The target was the addiction module antidote protein (HigA family) from Desulfarculaceae.

Target sequence: MYQKETPHPMHPGHVLLDQYLLPQQETISRLARRMKVPQGMLQRVVNGESPLCRALAHKLAQHYDQPVDYWLRLQVRYDQ

Starting antibody Fv, numbered sequentially along each chain: VH: EVKLQQSGAELVMPGASVKMSCKASGYTFKNSGMHWVKQRPGQGLEWIGAIYPRRGTLSYNQKFKGKATLTVDESSSTAYMQLSSLTSEDSAVYYCARYRLGLDYWGQGTTLTVSS VL: DIVMTQSQKFMSTSVGDRVSVTCKASQNIDSDLAWYQQKPGQSPKALIYSANNRDSGVPDRFTGSGSGTDFTLTISNVQSEDLAKYFCQQYHSKVNTFGGGTKLEIK

Backbone model:
Amino acid sequence: MYQKETPHPMHPGHVLLDQYLLPQQETISRLARRMKVPQGMLQRVVNGESPLCRALAHKLAQHYDQPVDYWLRLQVRYDQ
Amino acid sequence: EVKLQQSGAELVMPGASVKMSCKASGYTFKNSGMHWVKQRPGQGLEWIGAIYPRRGTLSYNQKFKGKATLTVDESSSTAYMQLSSLTSEDSAVYYCARYRLGLDYWGQGTTLTVSS
Amino acid sequence: DIVMTQSQKFMSTSVGDRVSVTCKASQNIDSDLAWYQQKPGQSPKALIYSANNRDSGVPDRFTGSGSGTDFTLTISNVQSEDLAKYFCQQYHSKVNTFGGGTKLEIK
């Protein structure tokens, strides 16, 4: 598993990019529109320039039908 | 550092096939798409297609369906493009480029010359 | 397929000037647009992604703007090394397309 073999955790935005956006050929603008979040905010998170905040974690969890703790834990691990 | 190293120039006869390669290094190969682009002398860029190694997803420009076949070998982090039934219209430089919401790294190009 | 049109094939400018390269999409592409620079004899180089985000190492004199169907690459304080052909590309569709390119000449 790619992430488990690195000495430090990936930014949650890079996880979103690598594991969700790119494999599904999804774009930032289209995902932001579907989730009803600001495109600039989503872009900065995907770029690793801003943390994945709680509000975005809830939107992602709802959109991908997964536990919100999945995204929150990624941010906690990155911040450690 | 991300690097895309393409195979060397090809001189081939009409009707032949050629398979060119694009070896990736400096990143996790399966996490990004690989796109292929054609450029004839003095002309613009023409998108051929893309392959996304993580799921094996393929997309082709309709003009190149039946002409180009895209594959990957994850064990060697190498993308391939085969061009078949070559004509003089296929003489061009062919680029591979890494896709991460745009084509952020490009190979040096492979020059294909189809002689008459 | 989504057609990308760069109506100006050639533009001429001087060092220090401000120039704008335009690109129009045949349908809405949101902000799913990239700009590339190709200097003579070189591979294309990424400049802009998502319409207005500069790629790493790109000088801040390069600015992308627009959304929907009308997009602009603006080069402020043009330098002699900006002699190149500039291409837009949409990646909104799984079938991507490039604009025809705009060659910028420096006097």

All structures and changes in binding described here were predicted, and none was measured.

## Mutant 1: light S31R and D32Y

Together, the CDR-L1 changes light S31R and D32Y were predicted to impair binding severely. In the parent, the starting design, light Ser31 hydrogen-bonded to target Gln39, and light Asp32 to target Thr27 and Ser29. The mutant could not be placed reliably on the target. Two bulky side chains may have disrupted this compact polar network, and neither was kept.

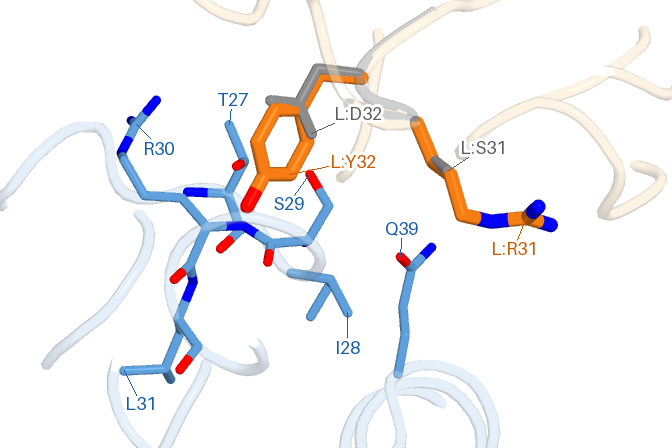
Light S31R and D32Y overlaid on the parent pose near target Thr27, Ser29 and Gln39, with old side chains gray, new ones orange and target residues blue. These views use one predicted model apiece and draw its polar contacts as dashes; the text follows the consensus of the predictions, so the two can differ.

## Mutant 2: heavy T57V

Heavy T57V, in CDR-H2, left predicted affinity about level, and the parent was retained. The threonine only grazed target Pro23 and Gln25, and the valine made no lasting contact. Shifts elsewhere may have offset each other: heavy Arg55 gained a hydrogen bond to the target Pro23 backbone, while heavy Asn31 lost one to target Asp18.

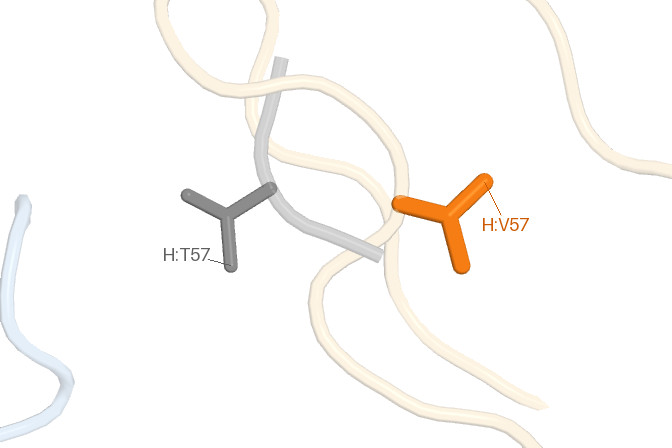
Heavy T57V, with the parent overlaid on the mutant pose and no target residue near enough to draw.

## Mutant 3: light Y49Q

The framework change light Y49Q came out ahead in the prediction and was carried forward. The tyrosine had hydrogen-bonded to target Asn47, whereas the glutamine had no stable partner. Light Asn53 bonded to that residue instead, and light Ser31 gained a backbone hydrogen bond with target Ser29, although heavy Ser59 lost its bond to target Gln25. The benefit therefore appeared indirect.

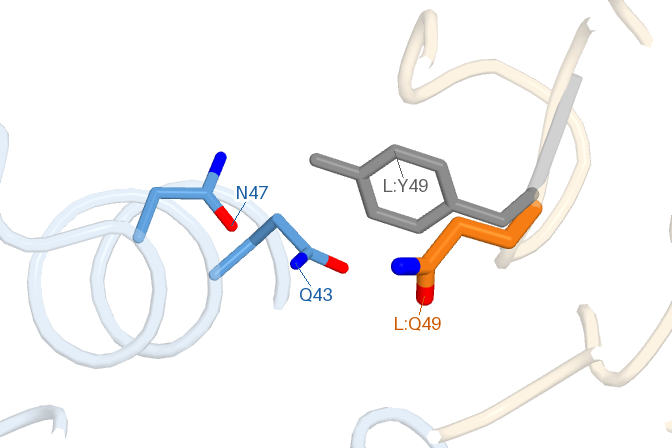
Light Y49Q beside target Gln43 and Asn47.

## Mutant 4: heavy Y99V

Heavy Y99V, in CDR-H3, was computed to be roughly neutral and was not adopted. Both side chains rested against target Leu22, suggesting that this hydrophobic contact did not require a ring. Heavy Arg100 and Leu101 lost touch with the same leucine, while heavy Ser59 regained its bond to target Gln25.

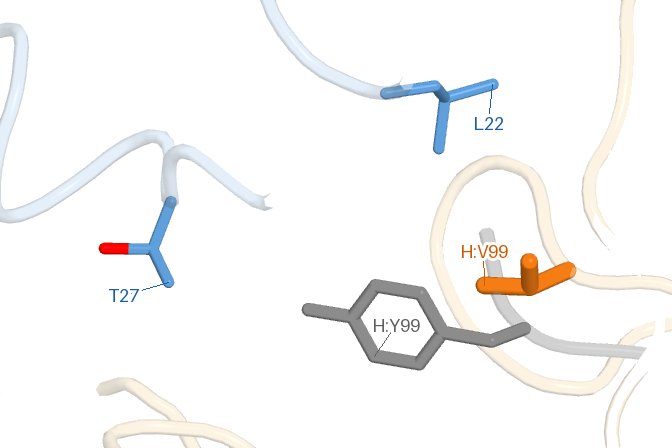
Heavy Y99V with target Leu22 and Thr27.

## Mutant 5: light D32M and N53Y

With light D32M in CDR-L1 and N53Y in CDR-L2, predicted affinity fell steeply, and the parent stood. No dependable binding geometry emerged. Methionine could hardly replace the hydrogen bonds from light Asp32 to target Thr27 and Ser29, and light Asn53 had been bonded to target Asn47. The resemblance to mutant 1 implicated light Asp32, though neither mutant isolated it.

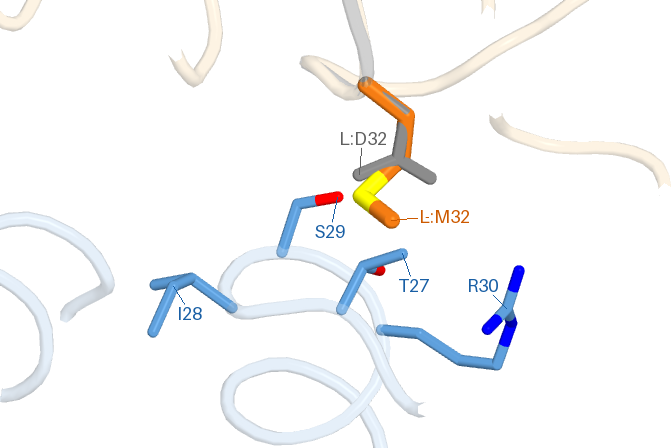
Light D32M overlaid on the parent pose near target Thr27 through Arg30.

## Mutant 6: heavy Y99F and light S31Y

Combining heavy Y99F with light S31Y was predicted to improve binding, and both entered the parent. Heavy Phe99 kept the contact with target Leu22 while shedding a hydroxyl. Light Tyr31 retained the backbone bond with target Ser29 and lay against target Gln39, to which the serine had hydrogen-bonded. Either a less polar neighbor for the leucine or broader coverage of the glutamine could have helped.

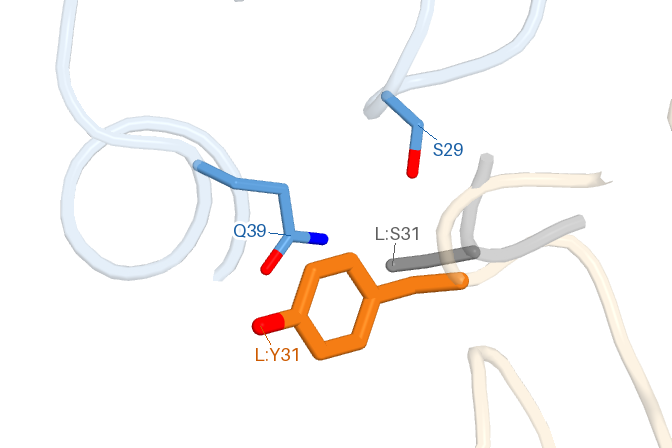
Light S31Y with target Ser29 and Gln39.

## Mutant 7: light N53H

The calculation showed no clear preference for light N53H, so the asparagine stayed. It had touched target Gln43 and hydrogen-bonded to target Asn47; histidine instead leaned on that asparagine and bonded to target Glu49. Light Ser50 also lost its bond to target Gln43. One polar arrangement apparently replaced another of similar worth.

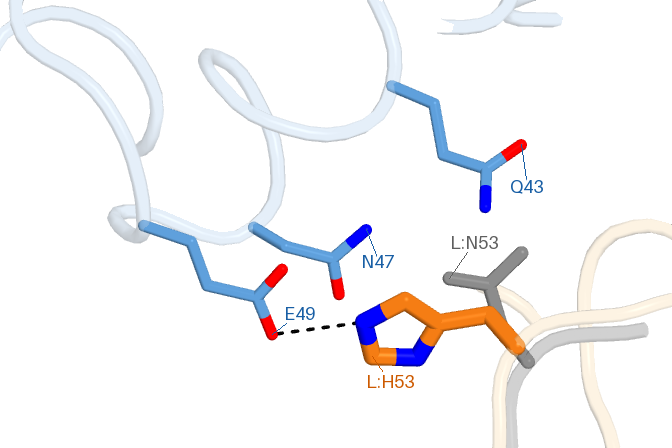
Light N53H among target Gln43, Asn47 and Glu49.

## Mutant 8: light Q49Y and H92D

The reversion light Q49Y, paired with light H92D in CDR-L3, was favored by the calculation and gave the next parent. Unlike the loosely engaged glutamine, light Tyr49 sat against target Asn47 and hydrogen-bonded to it. Light Asp92 lost the histidine's backbone bond with target Arg30, while light Lys94 gained one with target Gln25.

Removing this tyrosine had been favorable in mutant 3, so its return could not simply be credited. The aspartate may have suited the positive charge of target Arg30, despite only marginal contact.

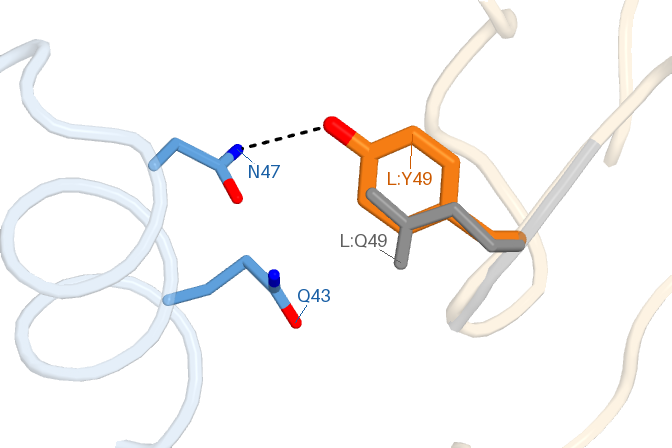
Light Q49Y beside target Gln43 and Asn47.

## Mutant 9: light N96F

Light N96F, in CDR-L3, came out behind in the prediction and was dropped. The asparagine had only brushed target Gln25, and the phenylalanine found no consistent contact. Heavy Asn31 and Arg54 both lost hydrogen bonds to target Asp18, hinting that the added bulk disturbed the interface from a distance.

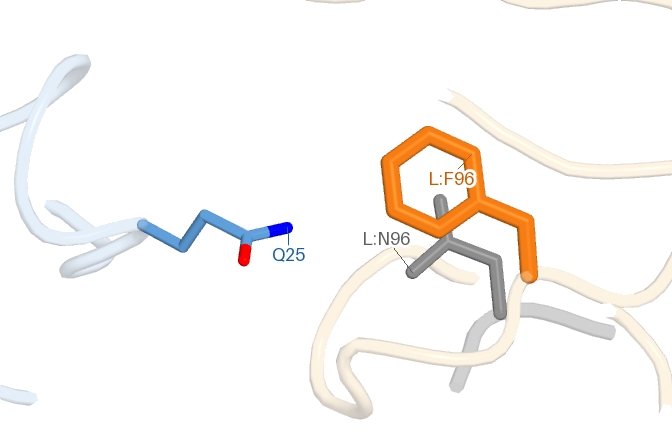
Light N96F near target Gln25.

## Mutant 10: heavy Y52I and light K94L

Heavy Y52I in CDR-H2 with light K94L in CDR-L3 was computed to be unfavorable, leaving the parent in place. Heavy Tyr52 had spanned target Leu22 and Gln25, but isoleucine reached only the latter. Light Leu94 still touched target Gln25 but lacked the lysine's backbone bond. Heavy-chain hydrogen bonds to target Asp18 also disappeared, and either change could have been responsible.

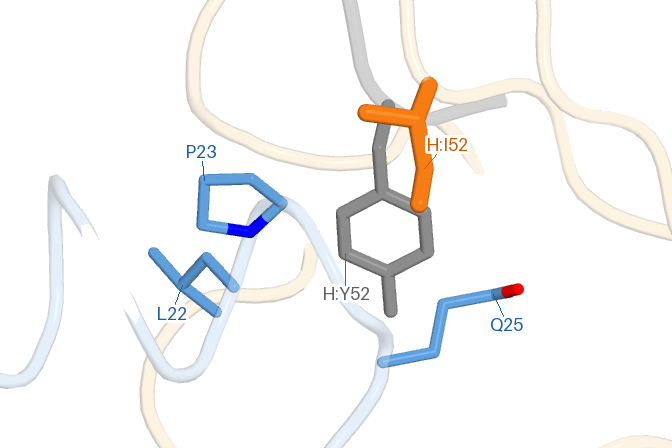
Heavy Y52I with target Leu22, Pro23 and Gln25.

## Mutant 11: heavy L101I

After the CDR-H3 change heavy L101I, predicted affinity fell, so leucine was kept. Isoleucine preserved the contact with target Leu17 and added one with target Ile28. However, hydrogen bonds from light Asn53 to target Asn47 and from light Lys94 to target Gln25 were lost. Branching nearer the backbone may have altered how the light chain was seated.

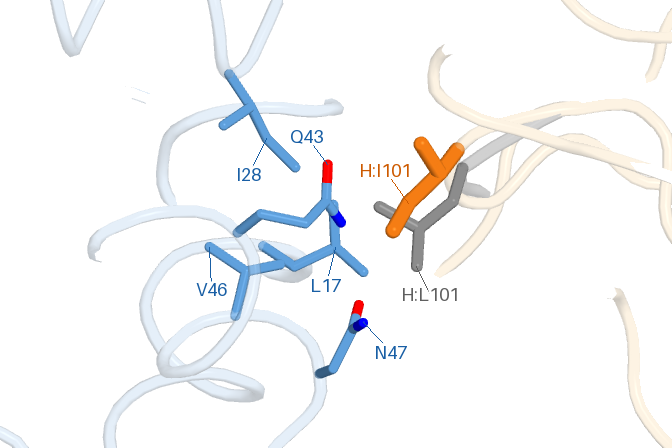
Heavy L101I with target Leu17, Ile28, Gln43, Val46 and Asn47.

## Mutant 12: heavy Y52H and light Y31T

The pair heavy Y52H and light Y31T was strongly disfavored by the calculation and was discarded. In the parent, heavy Tyr52 met target Leu22 and Gln25, and light Tyr31 met target Ser29 and Gln39. The mutant adopted another pose, with the histidine against target Gln80 and the threonine just reaching target Arg77. Shrinking both tyrosines plausibly left too little support at the original site.

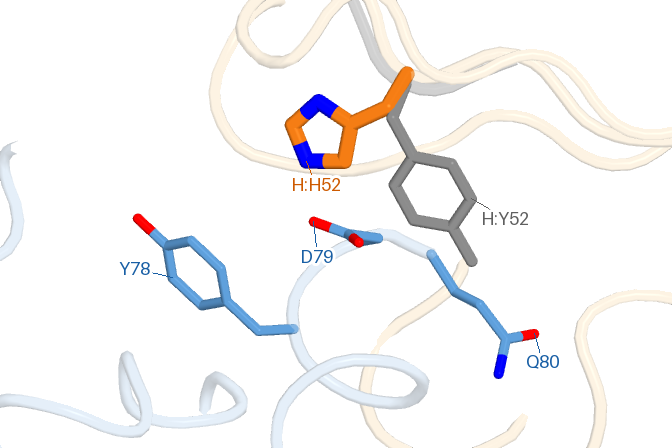
Heavy Y52H, with the parent overlaid on the mutant pose, near target Tyr78, Asp79 and Gln80.

## Mutant 13: heavy Y52D

Heavy Y52D alone was predicted to impair binding greatly and was not retained. Aspartate scarcely reached target Leu22 and Gln25, which the tyrosine had covered. Heavy Arg54 and Thr57 also lost their bonds to the backbone of target Asp18 and Pro23, respectively. A short, charged side chain probably suited this partly nonpolar loop poorly.

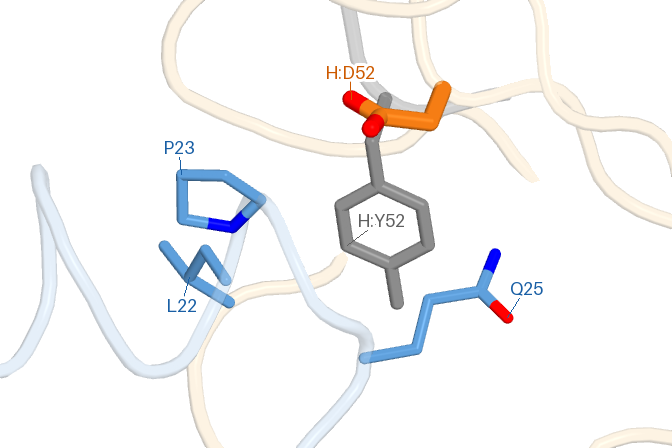
Heavy Y52D with target Leu22, Pro23 and Gln25.

## Mutant 14: heavy S59I

Heavy S59I, in CDR-H2, came out about even in the prediction, and the parent was unchanged. The serine's hydrogen bond to target Gln25 gave way to packing against the same residue. That contact may have compensated for the missing bond and for others lost by heavy Thr57 and light Lys94.

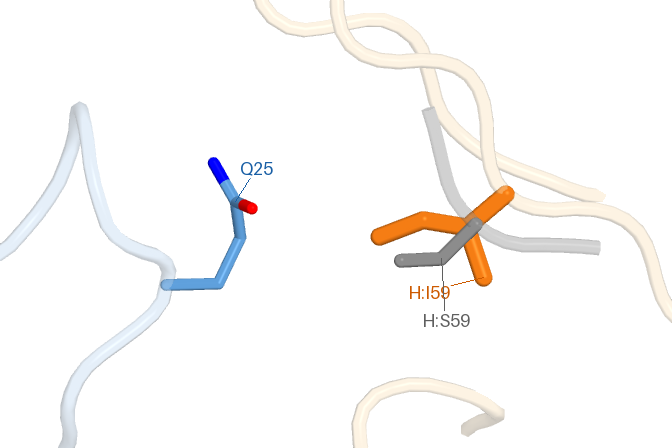
Heavy S59I beside target Gln25.

## Mutant 15: heavy Y52W

Heavy Y52W was computed to be unfavorable and was set aside. Despite its size, tryptophan only skimmed target Leu22 and lost the tyrosine's contact with target Gln25. Heavy Asn31 and Arg54 lost their bonds to target Asp18 as well. Aromatic character alone thus seemed insufficient, and the position probably depended on tyrosine's shape.

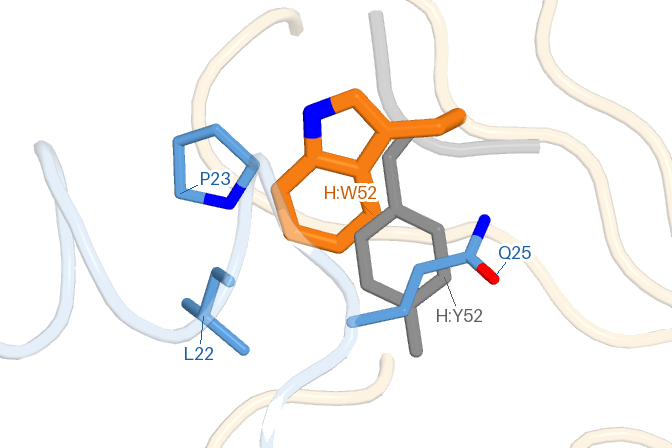
Heavy Y52W with target Leu22, Pro23 and Gln25.

## Final design and target preferences

Mutant 8 was the best design, far ahead of the start in predicted binding and with a confidently modelled interface. It carried heavy Y99F, light S31Y and light H92D, with light position 49 back at tyrosine.

Final sequence: VH: EVKLQQSGAELVMPGASVKMSCKASGYTFKNSGMHWVKQRPGQGLEWIGAIYPRRGTLSYNQKFKGKATLTVDESSSTAYMQLSSLTSEDSAVYYCARFRLGLDYWGQGTTLTVSS VL: DIVMTQSQKFMSTSVGDRVSVTCKASQNIDYDLAWYQQKPGQSPKALIYSANNRDSGVPDRFTGSGSGTDFTLTISNVQSEDLAKYFCQQYDSKVNTFGGGTKLEIK

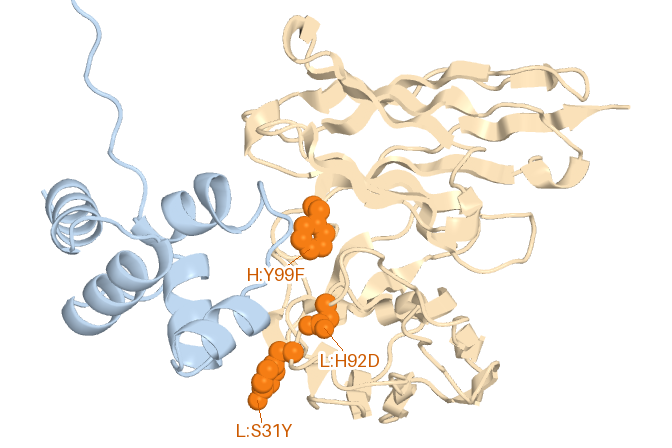
The final complex, with the target pale blue, the binder pale orange and side chains that differ from the start as orange spheres.

The predictions favored well-fitted rings amid a preserved polar network. On the heavy chain, Tyr52 covered target Leu22 and Gln25, while position 99 accepted tyrosine, phenylalanine or valine beside that leucine. Heavy Leu101 met target Leu17, and target Asp18 was held by a salt bridge from heavy Arg100 and hydrogen bonds from heavy Asn31 and Arg54.

On the light chain, the preferred arrangement set Asp30 against target Arg33, Tyr31 against target Gln39, and Asp32 against target Thr27 and Ser29. Light Tyr49, Ser50 and Asn53 supplied hydrogen bonds to target Gln43 and Asn47, and light Asp92 lay near target Arg30.

Heavy positions 57 and 59 and light position 53 each tolerated a modest replacement. The calculation disfavored every mutant that replaced heavy Tyr52 or light Asp32, although the latter was changed only in pairs. It also argued against isoleucine at heavy 101 and a bulky ring at light 96, both of which cost hydrogen bonds elsewhere in the interface.